# Side-chain preferences of a minibinder against an actinomycete N-acetyltransferase domain

A loop leucine was the most distinctive residue of the site on the target, an N-acetyltransferase domain-containing protein from Actinomycetes. Aromatic side chains of the starting 71-residue minibinder gathered around it, while the binder's second strand paired with a target strand.

Target sequence: MTPEHSDFSEHSEHVEPNQPELITERLTLRHLREADIPDIVEACRDPQMIRYTRVPLNYTRADAEDSLLTTARQIAAGQIQRWAIDASGVFAGSIELRLPDGTPESPGTRAELGYYTAPKARGKGYMTEALRAVLGYAFDLLGLGLETVRWTALAGNEASERVAVKAGFTGIYDDIDPNSGRPDKNGHPVQHRVRRADMTRAQFAALWAN

Starting binder sequence: MRKRTIEVSPYRDKIGVRTRYTYIGSEDDLDDILKDFFGEDFDADLYPEEEDGITRYEFEWKSYDATAILR

Predicted structure:
């Protein structure tokens, strides 16, 4: 019987990183960790979070623990990259790139954004700073090399839209989407009104050409 | 070969964001890691600085200033 050494990554002398850290003027975008759980629970119980996202209602510590495990698995599968936003030791929120075409070997060519700012960190420009860094990494050929990044938010989420506009999204339009809001009481998808925009690599490059 | 934490940190001045990539590997993996990251034509001069079990490289490649640190 021939050994199956070449079927596993043991012949690769290095492990590709799950996701890099991104360091800005004020922020470190790092992996989520267990120490974040109290702040994650507080953020996910905030009325704005409940209104404009799909976080479990009556969010618990166990929900946060499950989310960290799920996140680790999704990152390893190449389906998401997700950061905690750390402002000098203060949890300022989270930002993610969902990779619908991602595999462990390739991020694909497109991503969908998700983010929330911790209640105590609002109004400081942190999410705009973080989003610009994430877009830079997303479009950089040494990063993910993506062709497009999509922003979507439920209609009425003006804070999310302001961040997207400040980060350079243009051409924001109305749409409907079954994945941005909660399902019905029987768990069936419901079409929700959303605001949406796409940014291309060329559009991002034009923002920094100067 | 001993497994080490290898941090590769390219800097892009125009965006003002430093990216830190972390790998697990040995010293023998470094060339393959850098070629995988920067491209197969990667050929920067690599001069290690050793201190307290940490190996540090600082180099330029094309438009990037970069650091690789093995812990």
């Amino acid at each position: 019987m021939t050994p199956e050494h070449s079927d596993f990554s043991e012949h690769s002398e290095h492990v590709e990183p799950n996701q890099p850290e991104l360091i800005t003027e004020r922020l470190t975008l790092r992996h989520l960790r267990e120490a974040d759980i109290p702040d994650i629970v507080e953020a996910c119980r905030d009325p704005q979070m409940i209104r404009y996202t799909r976080v479990p209602l009556n969010y618990t510590r166990a929900d946060a623990e499950d989310s960290l495990l799920t996140t680790a698995r999704q990152i390893a599968a190449g389906q998401i990259q997700r950061w905690a936003i750390d402002a000098s030791g203060v949890f300022a929120g989270s930002i993610e790139l969902r990779l619908p075409d991602g595999t462990p070997e390739s991020p694909g060519t497109r991503a969908e954004l998700g983010y929330y700012t911790a209640p105590k960190a609002r109004g400081k420009g942190y999410m705009t700073e973080a989003l610009r860094a994430v877009l830079g990494y997303a479009f950089d050929l040494l990063g993910l090399g993506l062709e497009t990044v999509r922003w979507t938010a439920l209609a009425g989420n003006e804070a999310s839209e302001r961040v997207a506009v400040k980060a350079g999204f243009t051409g924001i339009y109305d749409d409907i989407d079954p994945n941005s809001g909660r399902p019905d009481k029987n768990g069936h998808p419901v079409q929700h009104r959303v605001r949406r925009a796409d940014m291309t690599r060329a559009q991002f490059a034009a923002l920094w050409a100067n | 070969m001993r497994k080490r934490t290898i941090e590769v940190s390219p800097y892009r001045d125009k965006i003002g964001v430093r990216t830190r990539y972390t790998y697990i590997g040995s010293e023998d993996d470094l060339d393959d890691i850098l070629k995988d990251f920067f491209g197969e034509d990667f050929d920067a001069d690599l001069y290690p600085e050793e201190e307290d079990g940490i190996t540090r490289y600082e180099f330029e490649w094309k438009s990037y200033d970069a650091t690789a640190i093995l812990r």

That leucine, L142, shared its loop with D140, and the paired target strand ran from E21 to I23. All structures and binding changes described here were computed, not observed experimentally. Each mutant was compared with its parent, the best design up to that point.

## 1. R12N

Predicted engagement of the target by the R12N mutant intensified greatly. In the binder's first strand, R12 had formed a salt bridge with target D140, whereas asparagine only grazed that residue. Binder I15 gained contact with target W208, and binder R18 stopped packing against target I23. The shorter side chain may have let the neighbouring loop settle better. This mutant became the parent.

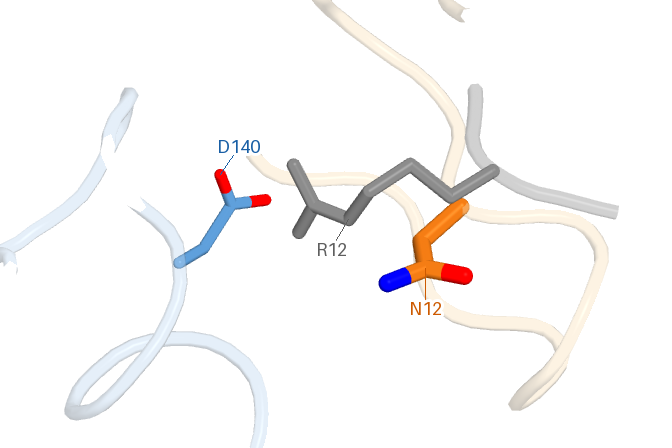
R12N beside target D140, with the old side chain in gray, the new one in orange and the target in blue. These views use one predicted model apiece and draw its polar contacts as dashes; only those that persist from model to model count as bonds in the text.

## 2. I15K

For I15K, the prediction was that binding went sharply down. Lysine in this binder loop still lay against target W208, but the pose shifted and binder I24 lost its backbone hydrogen bond to target V15. A charged side chain was probably a poor substitute for isoleucine on this aromatic surface.

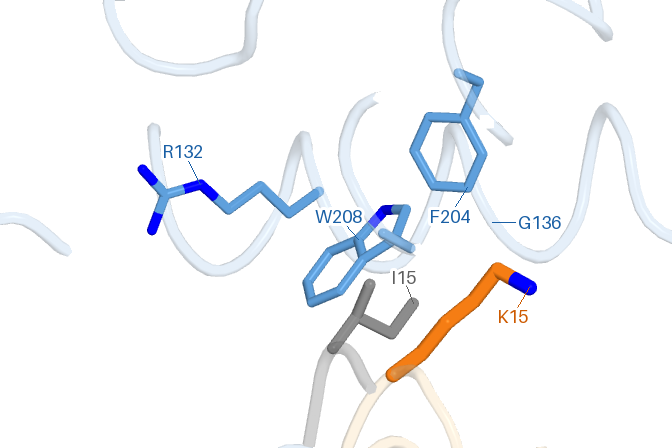
I15K with target R132, G136, F204 and W208.

## 3. V17M

Given V17M, the binder was expected to bind much as before. Valine in the second strand had rested on target A133, and methionine also reached L22 and Y137. The wider contact brought no evident advantage, and valine was retained.

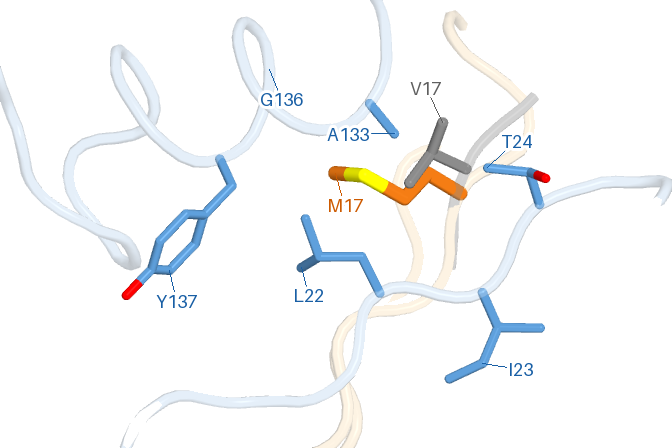
V17M near target L22, A133 and Y137.

## 4. T19Y

Following T19Y, the modelled complex showed impaired binding. Tyrosine kept this second-strand position's contacts with target P20 and L22, added packing against Y137 and D140, and hydrogen-bonded to D140. However, the binder shifted, losing the backbone bond from its I24 to target V15 and the contact between its I33 and target H14. Accommodating the ring apparently cost more than it returned.

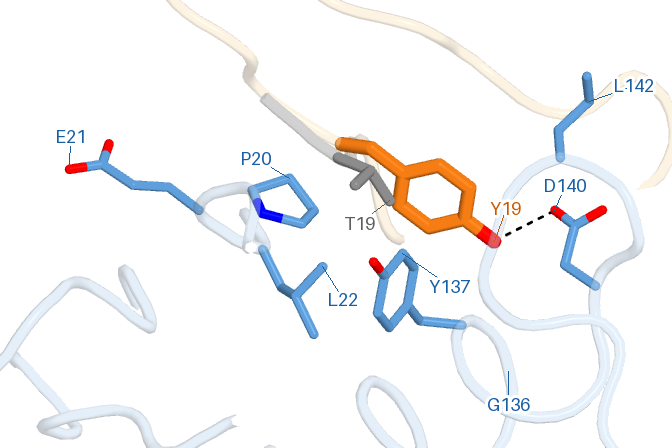
T19Y among target P20, L22, Y137 and D140.

## 5. Y21V

Computed engagement of the target waned with Y21V. The second-strand tyrosine had touched target P17, P20 and Y137 and hydrogen-bonded to the backbone of L142. Valine, short and without a hydroxyl, kept only P20. The pose also moved, and binder I24 and I33 lost the same interactions as with T19Y.

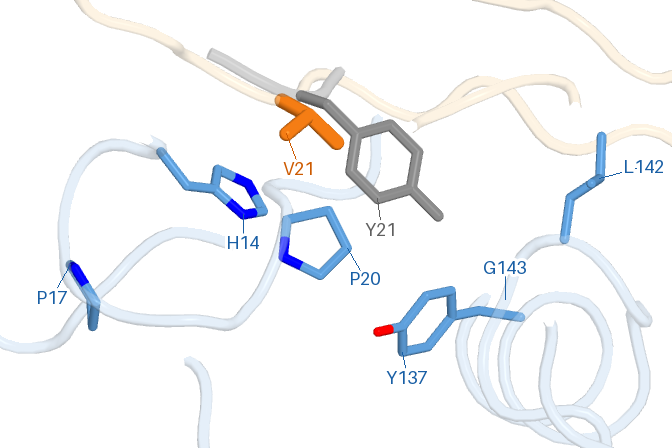
Y21V with target P17, P20, Y137 and L142.

## 6. E51I

The prediction for E51I was flat. Neither glutamate nor isoleucine at this third-strand position made lasting contact with the target, which probably explained why removing the charge mattered so little.

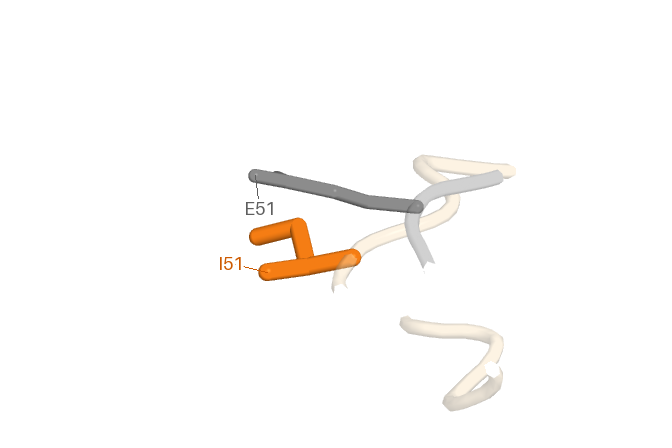
E51I, with no target residue near enough to be drawn.

## 7. Y21L

With Y21L, the binder was expected to bind far worse. Leucine preserved packing against target P17 and P20 but lost Y137 and the hydrogen bond to L142. New contacts made by binder N12 and I15 did not compensate. Hydrophobicity alone therefore seemed insufficient here, although the contacts did not explain why leucine fared worse than valine.

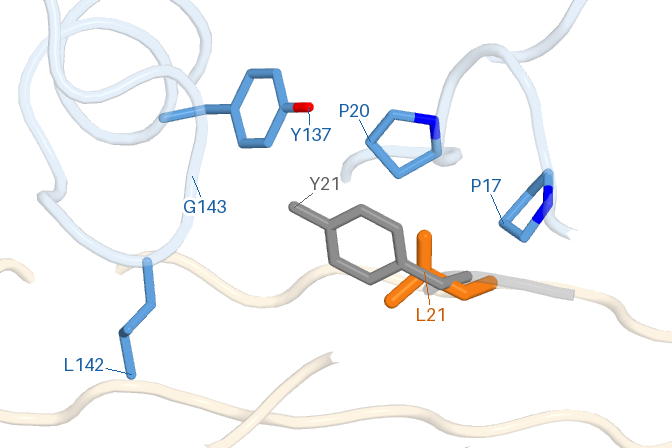
Y21L beside target P17, P20, Y137 and L142.

## 8. V17F

After V17F, the complex showed essentially unchanged predicted binding. Phenylalanine extended from target A133 to T24, G136 and Y137, and binder I15 and R18 gained packing as well. As with methionine, the site seemed to accept extra bulk without rewarding it.

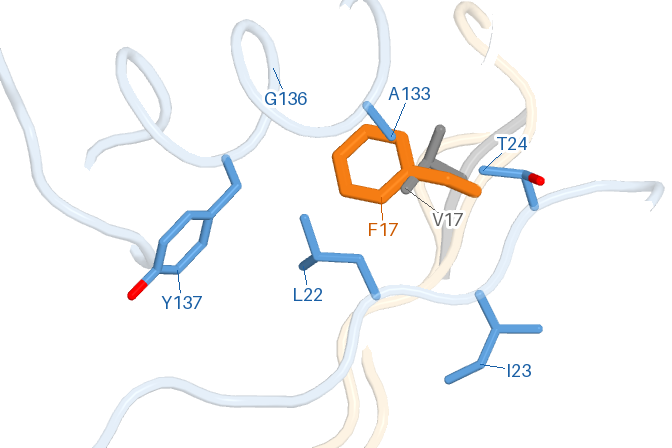
V17F near target T24, A133, G136 and Y137.

## 9. K14T

Modelled engagement by the K14T mutant stayed at about the parent's level. Lysine in the binder loop had only brushed target W208, whereas threonine packed against it. The closer contact evidently added little, and the mutation was not carried forward.

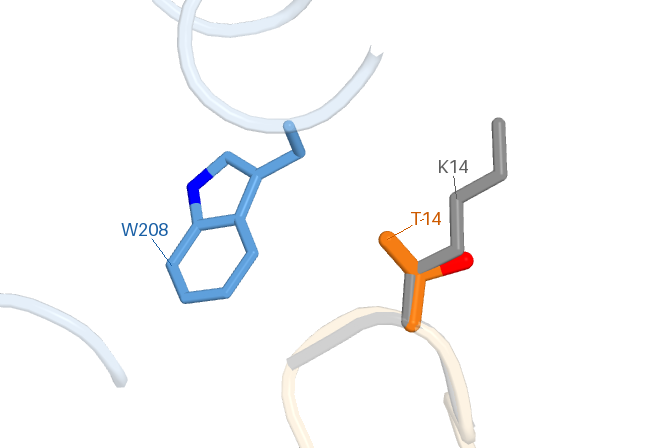
K14T beside target W208.

## 10. D36K

For D36K, binding was predicted to hold steady. Aspartate in the binder's first helix had sat near the like charge of target E16. Lysine removed that pairing but scarcely reached the glutamate, suggesting that charge at this position had little influence.

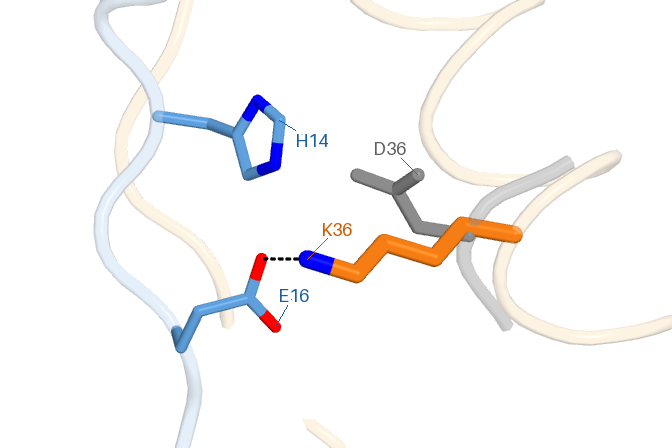
D36K with target H14 and E16.

## 11. Y64F

A binder given Y64F was expected to bind about as well as its parent. Both rings at this fifth-strand position lay against target L142. The tyrosine's hydrogen bond to target D140, present in the starting design, was already absent from this parent, so the hydroxyl probably had little to contribute.

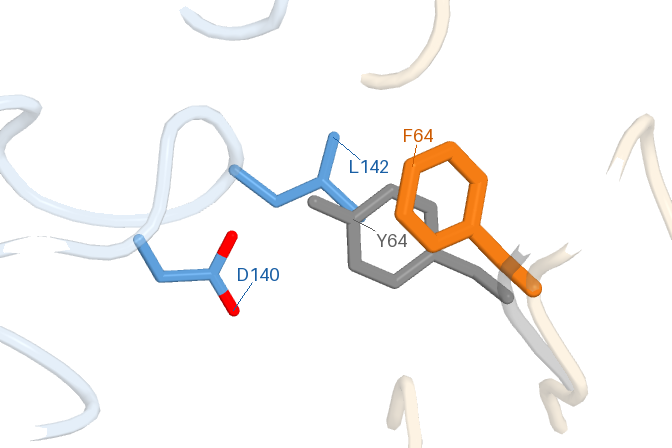
Y64F near target D140 and L142.

## 12. V17A

Following V17A, computed binding was impaired. Valine had packed against target A133, but alanine only skimmed I23, T24 and A133. Taken with the neutral methionine and phenylalanine mutants, this suggested that the position needed a minimum of hydrophobic bulk, which valine already supplied.

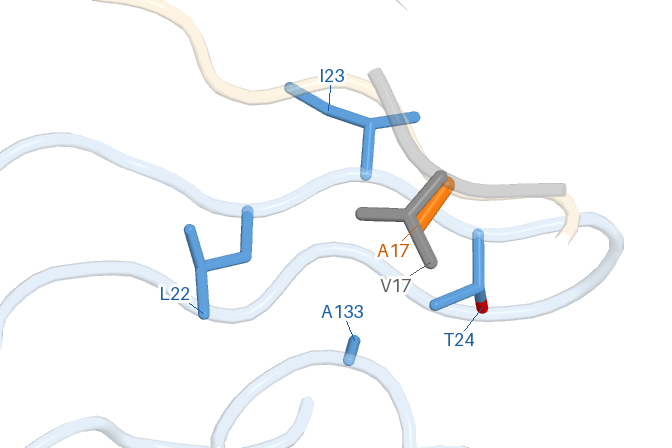
V17A with target L22, I23, T24 and A133.

## 13. F37L

Predicted engagement of the target strengthened with F37L. Phenylalanine in the binder's first helix had pressed against target L142. Leucine made only marginal contact, while binder P10 now packed against L142, so removing the ring may have allowed a better fit around the target loop. F37L joined R12N in the new parent.

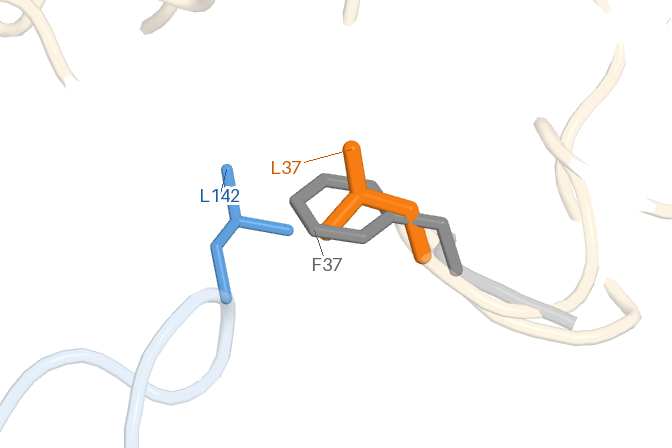
F37L beside target L142.

## 14. Y21K

The prediction for Y21K was a steep fall in binding. Lysine retained contact with target P20 but gave up Y137 and the hydrogen bond to the L142 backbone. Valine and leucine had suffered the same losses, pointing to a need for tyrosine's ring, its hydroxyl or both.

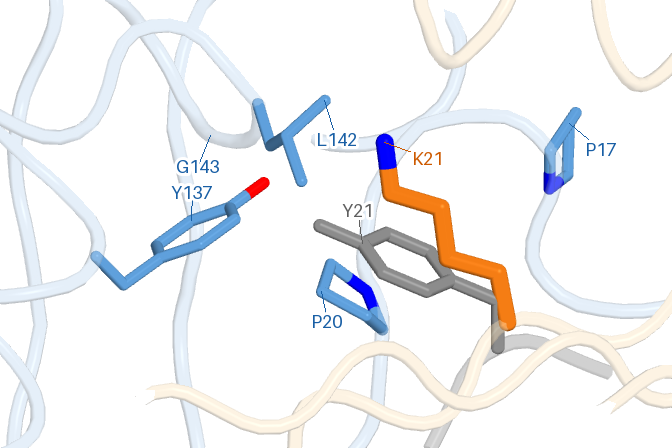
Y21K among target P17, P20, Y137 and L142.

## 15. Y64R

Given Y64R, the binder was expected to bind better. In this parent, Y64 had hydrogen-bonded to target D140 and leaned on L142. Arginine kept the L142 contact and formed a salt bridge with D140, plausibly because its aliphatic stem and charged tip suited these neighbouring residues. Binder Y21 lost its packing against target Y137. The mutation was kept.

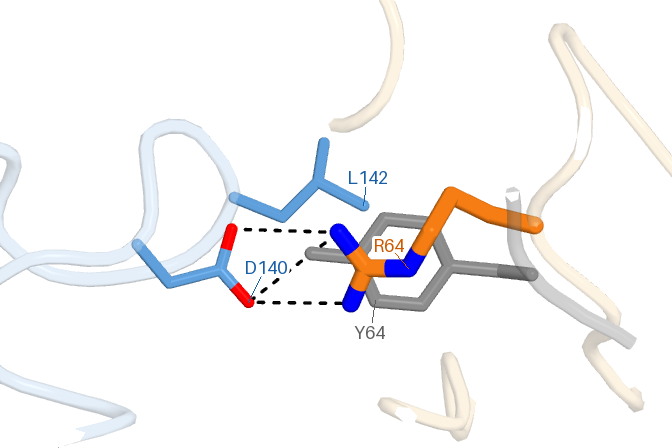
Y64R with target D140 and L142.

## The best design and the target's preferences

The best design combined R12N, F37L and Y64R. It was predicted to bind far better than the starting design, and its interface was modelled with confidence.

Final binder sequence: MRKRTIEVSPYNDKIGVRTRYTYIGSEDDLDDILKDLFGEDFDADLYPEEEDGITRYEFEWKSRDATAILR

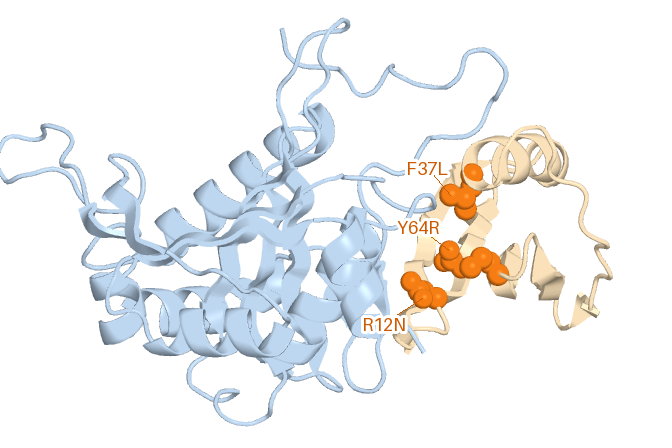
The final complex, with the target in pale blue, the binder in pale orange and the side chains that differ from the start as orange spheres.

The predictions favored an interface built on the binder's second strand, where R18, R20 and I24 formed backbone hydrogen bonds with target I23, E21 and V15, respectively. Along that strand, they preferred a hydrophobic residue at least as large as valine at position 17, threonine over bulky tyrosine at 19, and tyrosine at 21, probably for its hydrogen bond to the target's L142 backbone. In the preceding binder loop, isoleucine at 15 suited target F204 and W208.

Around target D140 and L142, the predictions favored asparagine over arginine at binder position 12, leucine over phenylalanine at 37, and arginine at 64, so the value of a salt bridge to D140 appeared to depend on which position supplied it. The choices they disfavored were lysine at 15, alanine at 17, a large ring at 19, and aliphatic or lysine replacements at 21.